Molecular recognition of a DUF3887 domain by a nanobody

A histidine sits on a β-strand among valines and phenylalanines, near helices that carry lysine and arginine. This site belongs to the target, a DUF3887 domain-containing protein from an unclassified Rhodanobacter.

Target sequence: MSSKLLDDLDHGQYAAAGADFDTKMKVLTPERLQSFWEKLPERWGALGARDNARLVQKDGNDIVVTPLHFGDKVANAVVVCTPAGQISGFHVFLQP

Starting nanobody: EVQLVESGGGLVQAGGSLRLSCVASGITIGDDNLAWYRQPPGNERDWVATIIGNIAIYADSVKGRFTVSRDNAKNTLYLQMNSLEPEDTATYYCWDYFDDIWGQGTLVTVSS

A model of the two together, with the target as the first chain:
């Protein structure tokens, strides 16, 4: 689920990327998602490698953390997946 | 237009507590698009805490001491900071990361 989201974003498939969003997340339209995703390399450098994801379970949700390399910076892509199989949260933030 | 205003910063002694507020306008914060960041003097902005998918997540350096929460009726995101250490000294920012909007920041100074 989280790797599909990131793969779709990498390939410019913004409508497909949102296919598993829950109702609340649907406010993040393909246009807003495109704007968000395309600003990251402008801020941090060209997107490169993706490290192995790690899973943290909290409150019945799966929290999947995938390190992404932007030039010489590393950011964590965090995707929250509900037990129902929907994406309920998504954020990308720099590692310290 | 989206606007974020942080408040609640100040000078506090080590071991003390502060509660920061981020009041949002032009957005509804129940959309999980706000995060707390901080910029220590002479350093880059670092992620502190956010609510993602109704789940609070924290940087390792603040786990167990800081609590993020929100009040949707007041359109406000909070950061409760307990057991403050001098290393927590920074300007604290609220960020709407989908709209790329930052607040002005609120300064927290923790003295020994």
């Amino acid at each position: 689920m989280s790797s599909k989201l990131l793969d779709d974003l990498d390939h410019g498939q913004y409508a497909a990327a949102g296919a598993d969003f829950d109702t609340k997340m649907k406010v993040l339209t393909p246009e807003r998602l495109q704007s968000f995703w395309e600003k990251l390399p402008e801020r941090w450098g060209a997107l490169g490698a993706r490290d192995n994801a790690r899973l943290v379970q909290k409150d019945g949700n799966d929290i999947v953390v995938t390190p992404l390399h932007f030039g010489d910076k590393v950011a964590n892509a965090v995707v929250v997946c509900t037990p129902a199989g929907q994406i309920s949260g998504f954020h990308v933030f720099l590692q310290p | 237009e989206v606007q974020l205003v942080e408040s609640g910063g100040g000078l506090v002694q080590a071991g003390g507590s502060l509660r920061l507020s981020c009041v949002a306008s032009g957005i509804t914060i129940g959309d999980d698009n706000l995060a707390w960041y901080r910029q220590p003097p002479g350093n880059e902005r670092d992620w502190v805490a956010t609510i993602i998918g109704n789940i609070a997540i924290y940087a390792d350096s603040v786990k167990g001491r800081f609590t993020v929460s929100r009040d949707n009726a007041k359109n406000t995101l909070y950061l409760q900071m307990n057991s403050l250490e001098p290393e927590d000294t920074a300007t604290y920012y609220c960020w709407d990361y989908f709209d790329d909007i930052w607040g002005q920041g609120t300064l927290v100074t923790v003295s020994s």

Nothing here is measured: the structures are computed, and so is every verdict on binding. Numbering runs sequentially along each chain, without an antibody scheme. Mutated residues belong to the binder, and the partners they touch belong to the target. Each candidate is compared with the parent, the best design so far, and its mutations are kept only if it is predicted to bind better.

Candidate 1. D32L, I55R and Y97A replace Asp32 (CDR1), salt-bridged to Lys24; Ile55 (CDR2), resting on Lys58, Asp59, Asn61 and Ile63; and Tyr97 (CDR3), lying against His91. Against the parent, predicted binding is far weaker. No reliable pose emerges, perhaps because contacts in all three loops are disturbed together.

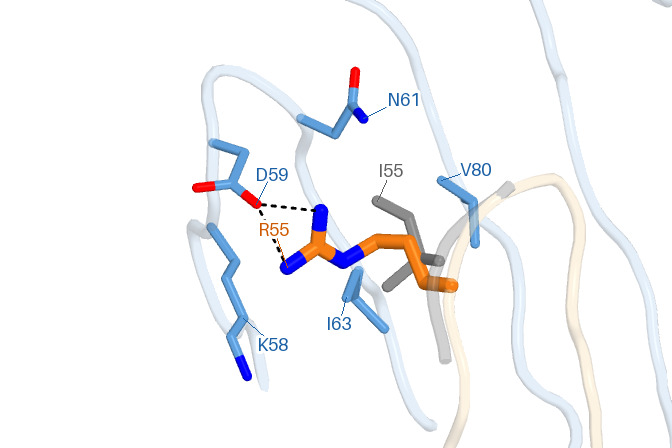
I55R beside target Lys58, Asp59, Asn61 and Ile63, with the old side chain gray, the new one orange and the target blue. These views use one predicted model apiece and draw its polar contacts as dashes; some don't hold up in repeat predictions, and the text doesn't count them.

Candidate 2. I52L alters a CDR2 residue packed against Val78, Val80, Gly89 and His91, while D99W removes a CDR3 salt bridge to Arg32. Predicted affinity after these mutations is reduced. The binder's placement becomes uncertain. Leucine's different branching may fit the strands poorly, or tryptophan may be an unsuitable partner for arginine here.

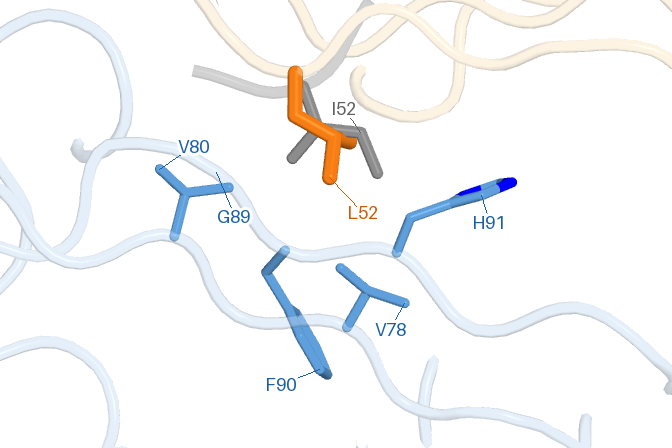
I52L with target Val78, Val80, Gly89 and His91.

Candidate 3. I52L returns with I57D, at a CDR2 residue grazing Val78 and Phe93, and D100Y, at a CDR3 aspartate that touches Lys39 and pairs with Arg43. Were the binder to take these on, the expected result would be a large loss of binding. The pose is unresolved. Charge arrives beside nonpolar residues and leaves a basic patch, both plausibly costly.

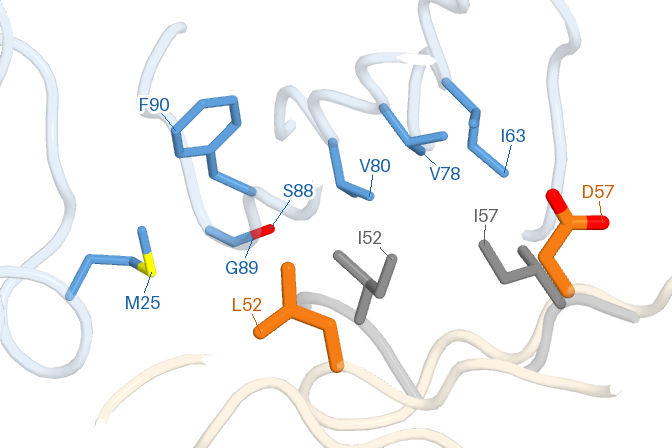
I52L and I57D in the parent's pose, near target Val78, Val80 and Phe90.

Candidate 4. G53E enlarges a CDR2 glycine that skims Lys24, Val80, Ser88 and Gly89, and Y97R replaces the ring against His91. Once they are introduced, the modelled interaction weakens sharply. No dependable complex appears. Glutamate may be too large for the space, and arginine adds positive charge near an already basic surface.

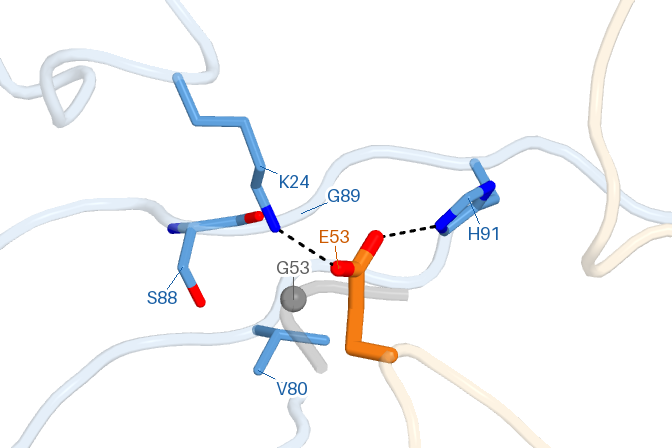
G53E with target Lys24, Val80, Ser88 and Gly89.

Candidate 5. I57V trims the light contact with Val78 and Phe93, and D99Y replaces the partner of Arg32. Relative to the parent, computed binding is much weaker. The docking is uncertain. Exchanging a small polar group for a ring is the more drastic mutation, though its effect is not isolated.

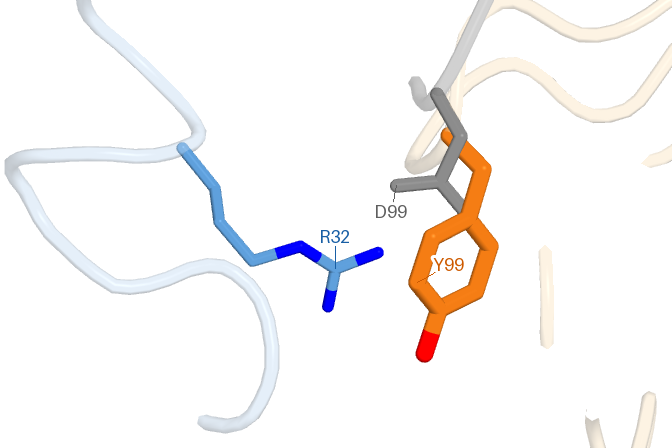
D99Y in the parent's pose, beside target Arg32.

Candidate 6. I55M changes the residue lying on Ile63 and its neighbours, and D100R reverses the charge facing Lys39 and Arg43. Predicted affinity falls steeply. With no trustworthy pose to inspect, repulsion between the new arginine and those basic residues is a reasonable inference.

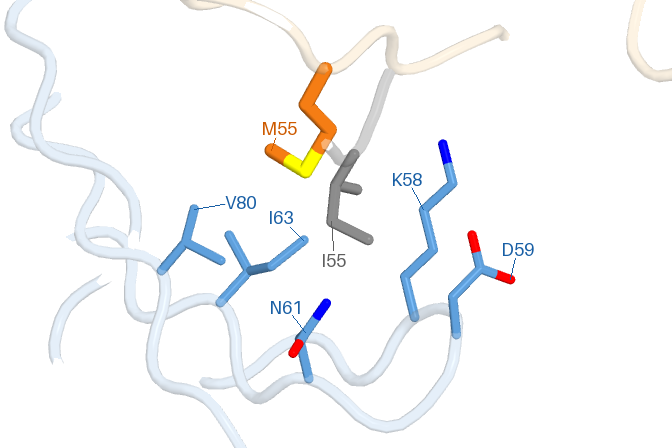
I55M with target Lys58, Asp59, Asn61 and Ile63.

Candidate 7. G30P stiffens CDR1 where it brushes Lys24, and D100R again replaces the partner of Arg43. With both in place, a large loss of binding would be expected. The binder finds no settled position. The shared charge reversal is suspect, although proline may also distort its loop.

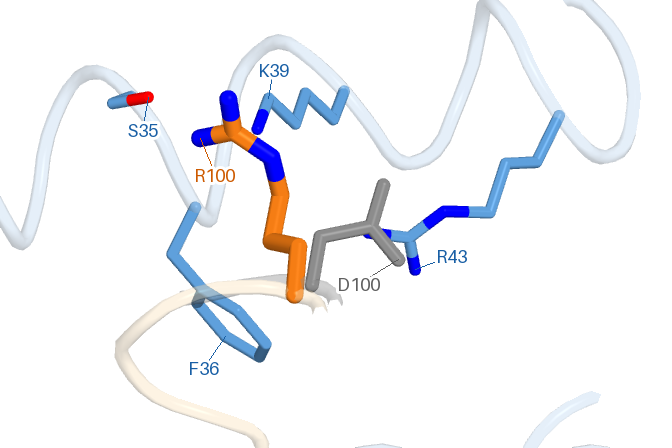
D100R in the parent's pose, near target Phe36, Lys39 and Arg43.

Candidate 8. D31E lengthens a CDR1 residue just reaching Lys24, and T50L changes a CDR2 residue just reaching His91. Once they are introduced, the modelled interaction persists essentially unaltered, so neither is kept. Glu31 remains peripheral, while Leu50 packs against His91 and Phe93. The added packing brings no evident net gain.

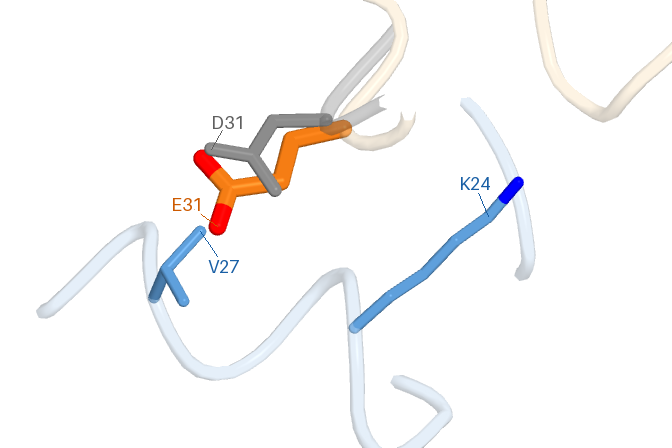
D31E with target Lys24 and Val27.

Candidate 9. I57N alters the slight contact with Val78 and Phe93, W95F shrinks a CDR3 ring against Arg43, and F98E replaces one lying on Leu28, Phe36 and Phe90. Compared with the parent, predicted binding is far weaker. No pose is well supported. Putting a carboxylate in that hydrophobic patch is probably expensive.

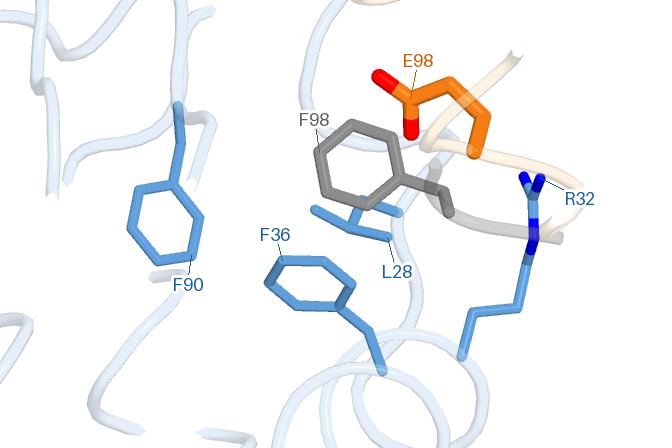
F98E in the parent's pose, near target Leu28, Phe36 and Phe90.

Candidate 10. G53P and N54L alter neighbouring CDR2 residues that graze Lys24, and D100L removes the bridge to Arg43. Computed affinity is greatly reduced. The geometry is left in doubt. Proline may strain the loop, and leucine offers the basic helix no countercharge.

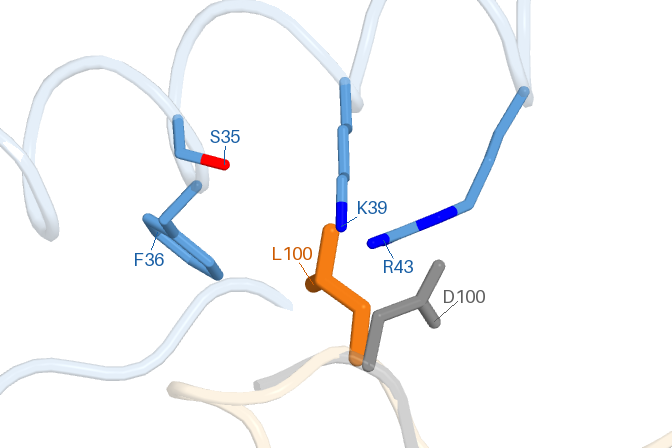
D100L in the parent's pose, near target Phe36, Lys39 and Arg43.

Candidate 11. D31T changes a marginal contact with Lys24, I52V shortens the residue on Val78, Val80, Gly89 and His91, and G53S adds a hydroxyl near Ser88. Were the binder to adopt them, predicted binding would hardly change, and the parent stays. Thr31 has no steady partner, Val52 loses Val78, and Ser53 hydrogen-bonds to Ser88's side chain and backbone. Elsewhere, binder Thr28 bonds to Arg32. Gains and losses may cancel.

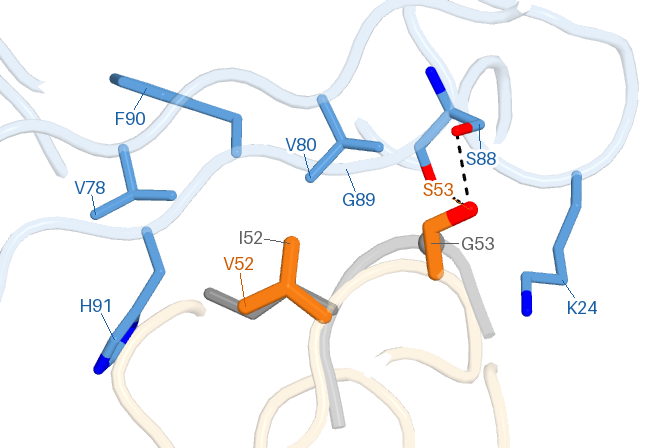
I52V and G53S with target Val80, Ser88, Gly89 and His91.

Candidate 12. G53S recurs near Ser88, with I55K at the Lys58 and Ile63 contact and D99N at the Arg32 bridge. The modelled interaction weakens greatly. No convincing pose remains. Ser53 was tolerated in candidate 11, so suspicion falls on the other mutations, particularly a lysine placed near Lys58.

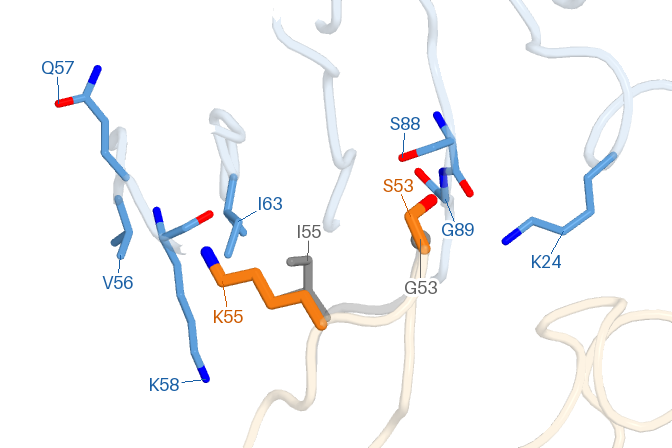
I55K and G53S in the parent's pose, near target Lys58, Ile63 and Ser88.

Candidate 13. D31W and I57L change light contacts with Lys24 and with Val78 and Phe93, respectively, while D100L removes the partner of Arg43. Against the parent, predicted binding is weaker. The arrangement is again unreliable, and the missing charge pair is one possible cause.

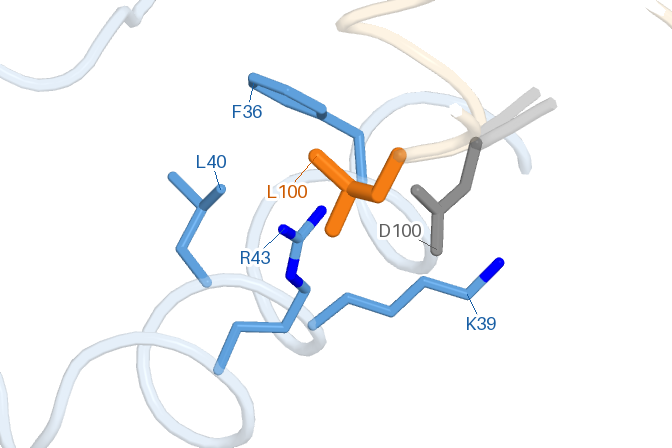
D100L with target Phe36, Lys39 and Arg43.

Candidate 14. Y97H, D99Y and D100E change the CDR3 residues facing His91, Arg32 and Arg43, respectively. Expected affinity is sharply reduced. No clear pose is found. Keeping a negative charge at position 100 is evidently insufficient here, but D99Y, shared with candidate 5, could account for the drop.

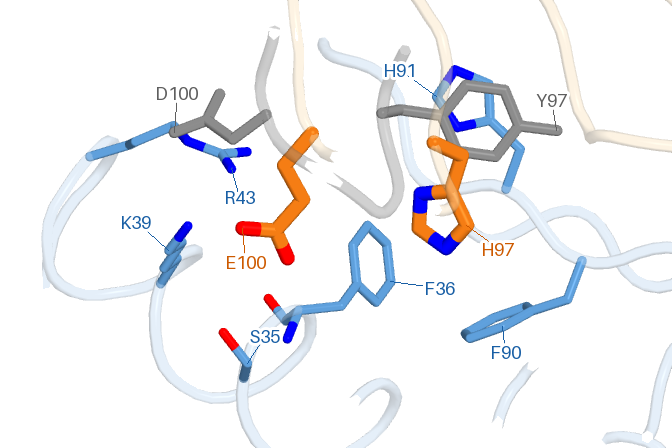
Y97H and D100E in the parent's pose, near target Lys39, Arg43 and His91.

Candidate 15. T50I, G53L and N54L put hydrophobic side chains where CDR2 lightly touches His91, the Ser88 region and Lys24. Were the binder to take them on, much of its predicted binding would be lost. Its position becomes indeterminate. As with glutamate and proline, position 53 may not accommodate leucine.

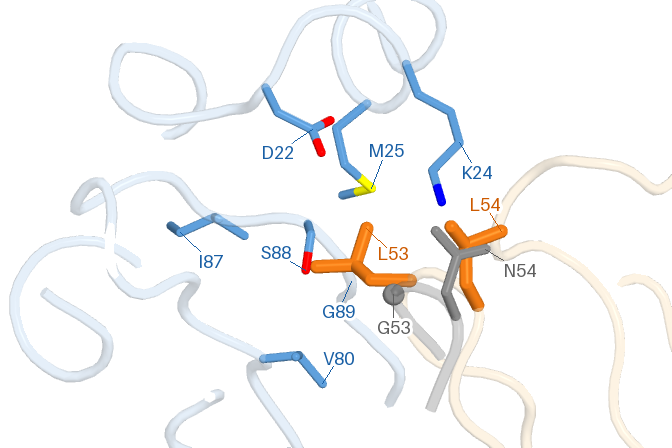
G53L and N54L in the parent's pose, near target Lys24, Val80 and Ser88.

Candidate 16. Y97Q replaces the ring on His91, and F98W enlarges the ring on Leu28, Phe36 and Phe90. Once they are introduced, the modelled interaction strengthens, and this becomes the parent. Gln97 packs against Phe36 and His91, and hydrogen-bonds to His91 and the backbone of Phe90 and Val92. Trp98 keeps the same hydrophobic partners. Binder Thr50 now rests on His91, while Asp32 loses its bridge to Lys24. An amide both donates and accepts hydrogen bonds, which probably suits the exposed strand, but the larger ring may share the credit.

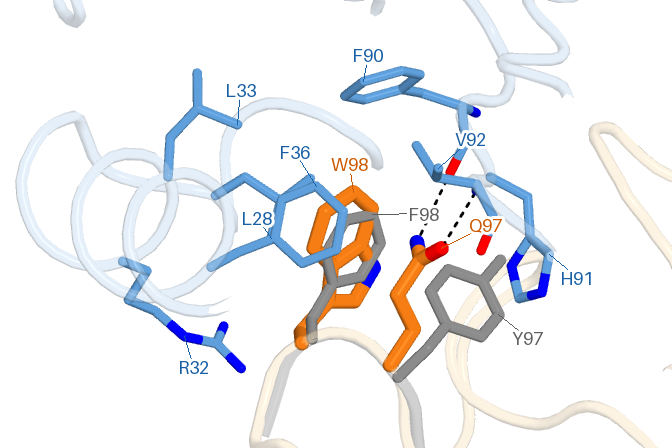
Y97Q and F98W with target Leu28, Phe36, Phe90, His91 and Val92.

Candidate 17. G30D changes a glycine now without steady contact, D31T removes an aspartate now bridged to Lys24, and I52V shortens the residue on Val78, Val80, Gly89 and His91. Relative to the parent, predicted binding is stronger, and all three are kept. Asp30 grazes Lys24, Thr31 packs against Val27, and Val52 trades Val78 for Phe90. D31T and I52V brought no net gain in candidate 11, so their value may depend on the surrounding mutations.

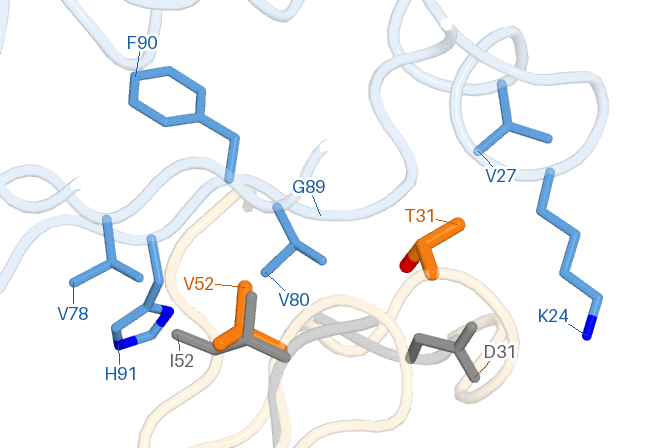
I52V and D31T with target Val27, Val80, Phe90 and His91.

Candidate 18. D32S and N33S shrink CDR1 residues that skim Ser88 and His91, respectively, and D99N neutralizes the partner of Arg32. Computed affinity is improved, giving a new parent. Ser32 has no steady contact, Ser33 hydrogen-bonds to His91, and Asn99 holds Arg32 by a hydrogen bond. Binder Asp30 settles against Lys24, and Asp100 gains a bridge to Lys39. Smaller side chains may let the loops seat better. Asn99's presence here also points toward I55K as the liability in candidate 12.

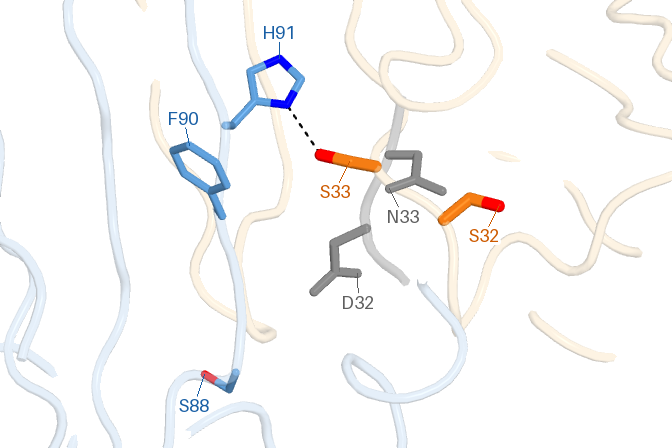
N33S and D32S with target Ser88, Phe90 and His91.

Candidate 19. S33N and N99D restore the earlier residues at the hydrogen bonds to His91 and Arg32, while I55T changes the residue packed on Ile63. Were the binder to take these on, the predicted result would be a loss of binding, so the parent stands. Asn33 bonds to His91 and the Phe90 backbone, Thr55 touches Lys58 and Ile63, and Asp99 regains its salt bridge. These richer contacts do not explain the decline.

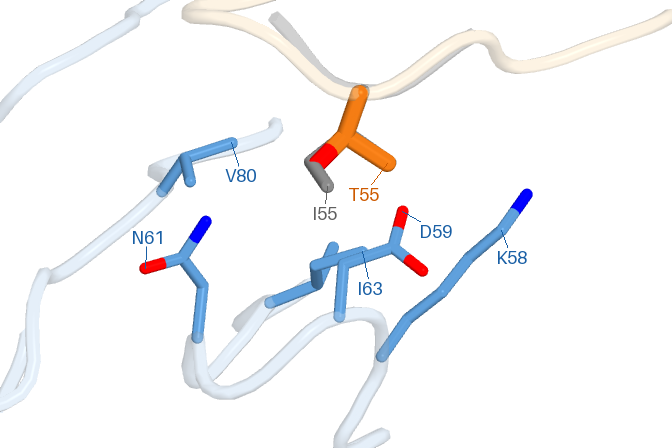
I55T with target Lys58, Asp59, Asn61 and Ile63.

The best design is candidate 18, which has a confidently modelled interface and is predicted to bind far better than the starting nanobody. It carries G30D, D31T, D32S, N33S, I52V, Y97Q, F98W and D99N.

Final sequence: EVQLVESGGGLVQAGGSLRLSCVASGITIDTSSLAWYRQPPGNERDWVATIVGNIAIYADSVKGRFTVSRDNAKNTLYLQMNSLEPEDTATYYCWDQWNDIWGQGTLVTVSS

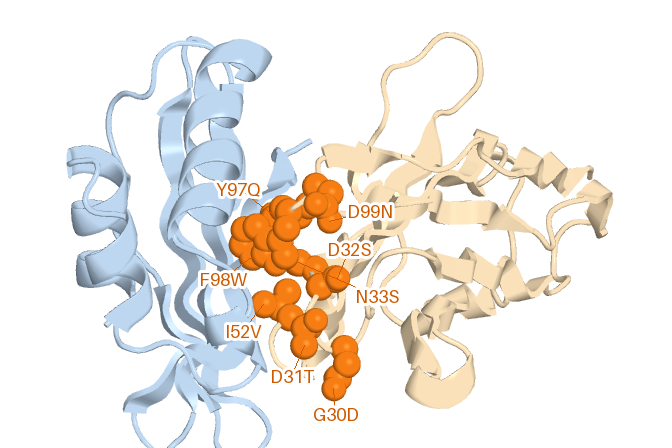
The final complex, with the target pale blue, the binder pale orange and side chains that differ from the start as orange spheres.

The predictions favor a binder that surrounds the target's His91 and bonds to its strand, using glutamine at 97, serine at 33 and packing from Thr50, Val52 and Trp95. They favor a large aromatic at 98 for the target's Leu28, Phe36 and Phe90, and nonpolar support from binder Trp47, Ile55 and Ile57 on Phe93, Ile63 and Val78, respectively. On the helices, aspartates at 30 and 100 meet the target's Lys24 and its Lys39 and Arg43, threonine at 31 covers Val27, and a neutral amide at 99 suffices for Arg32.

The predictions disfavor added positive charge, charge in the hydrophobic patch, rings at 99, leucine at 52, anything larger than serine at 53, and replacement of Asp100. Every candidate combines mutations, so these preferences remain inferences from groups of changes.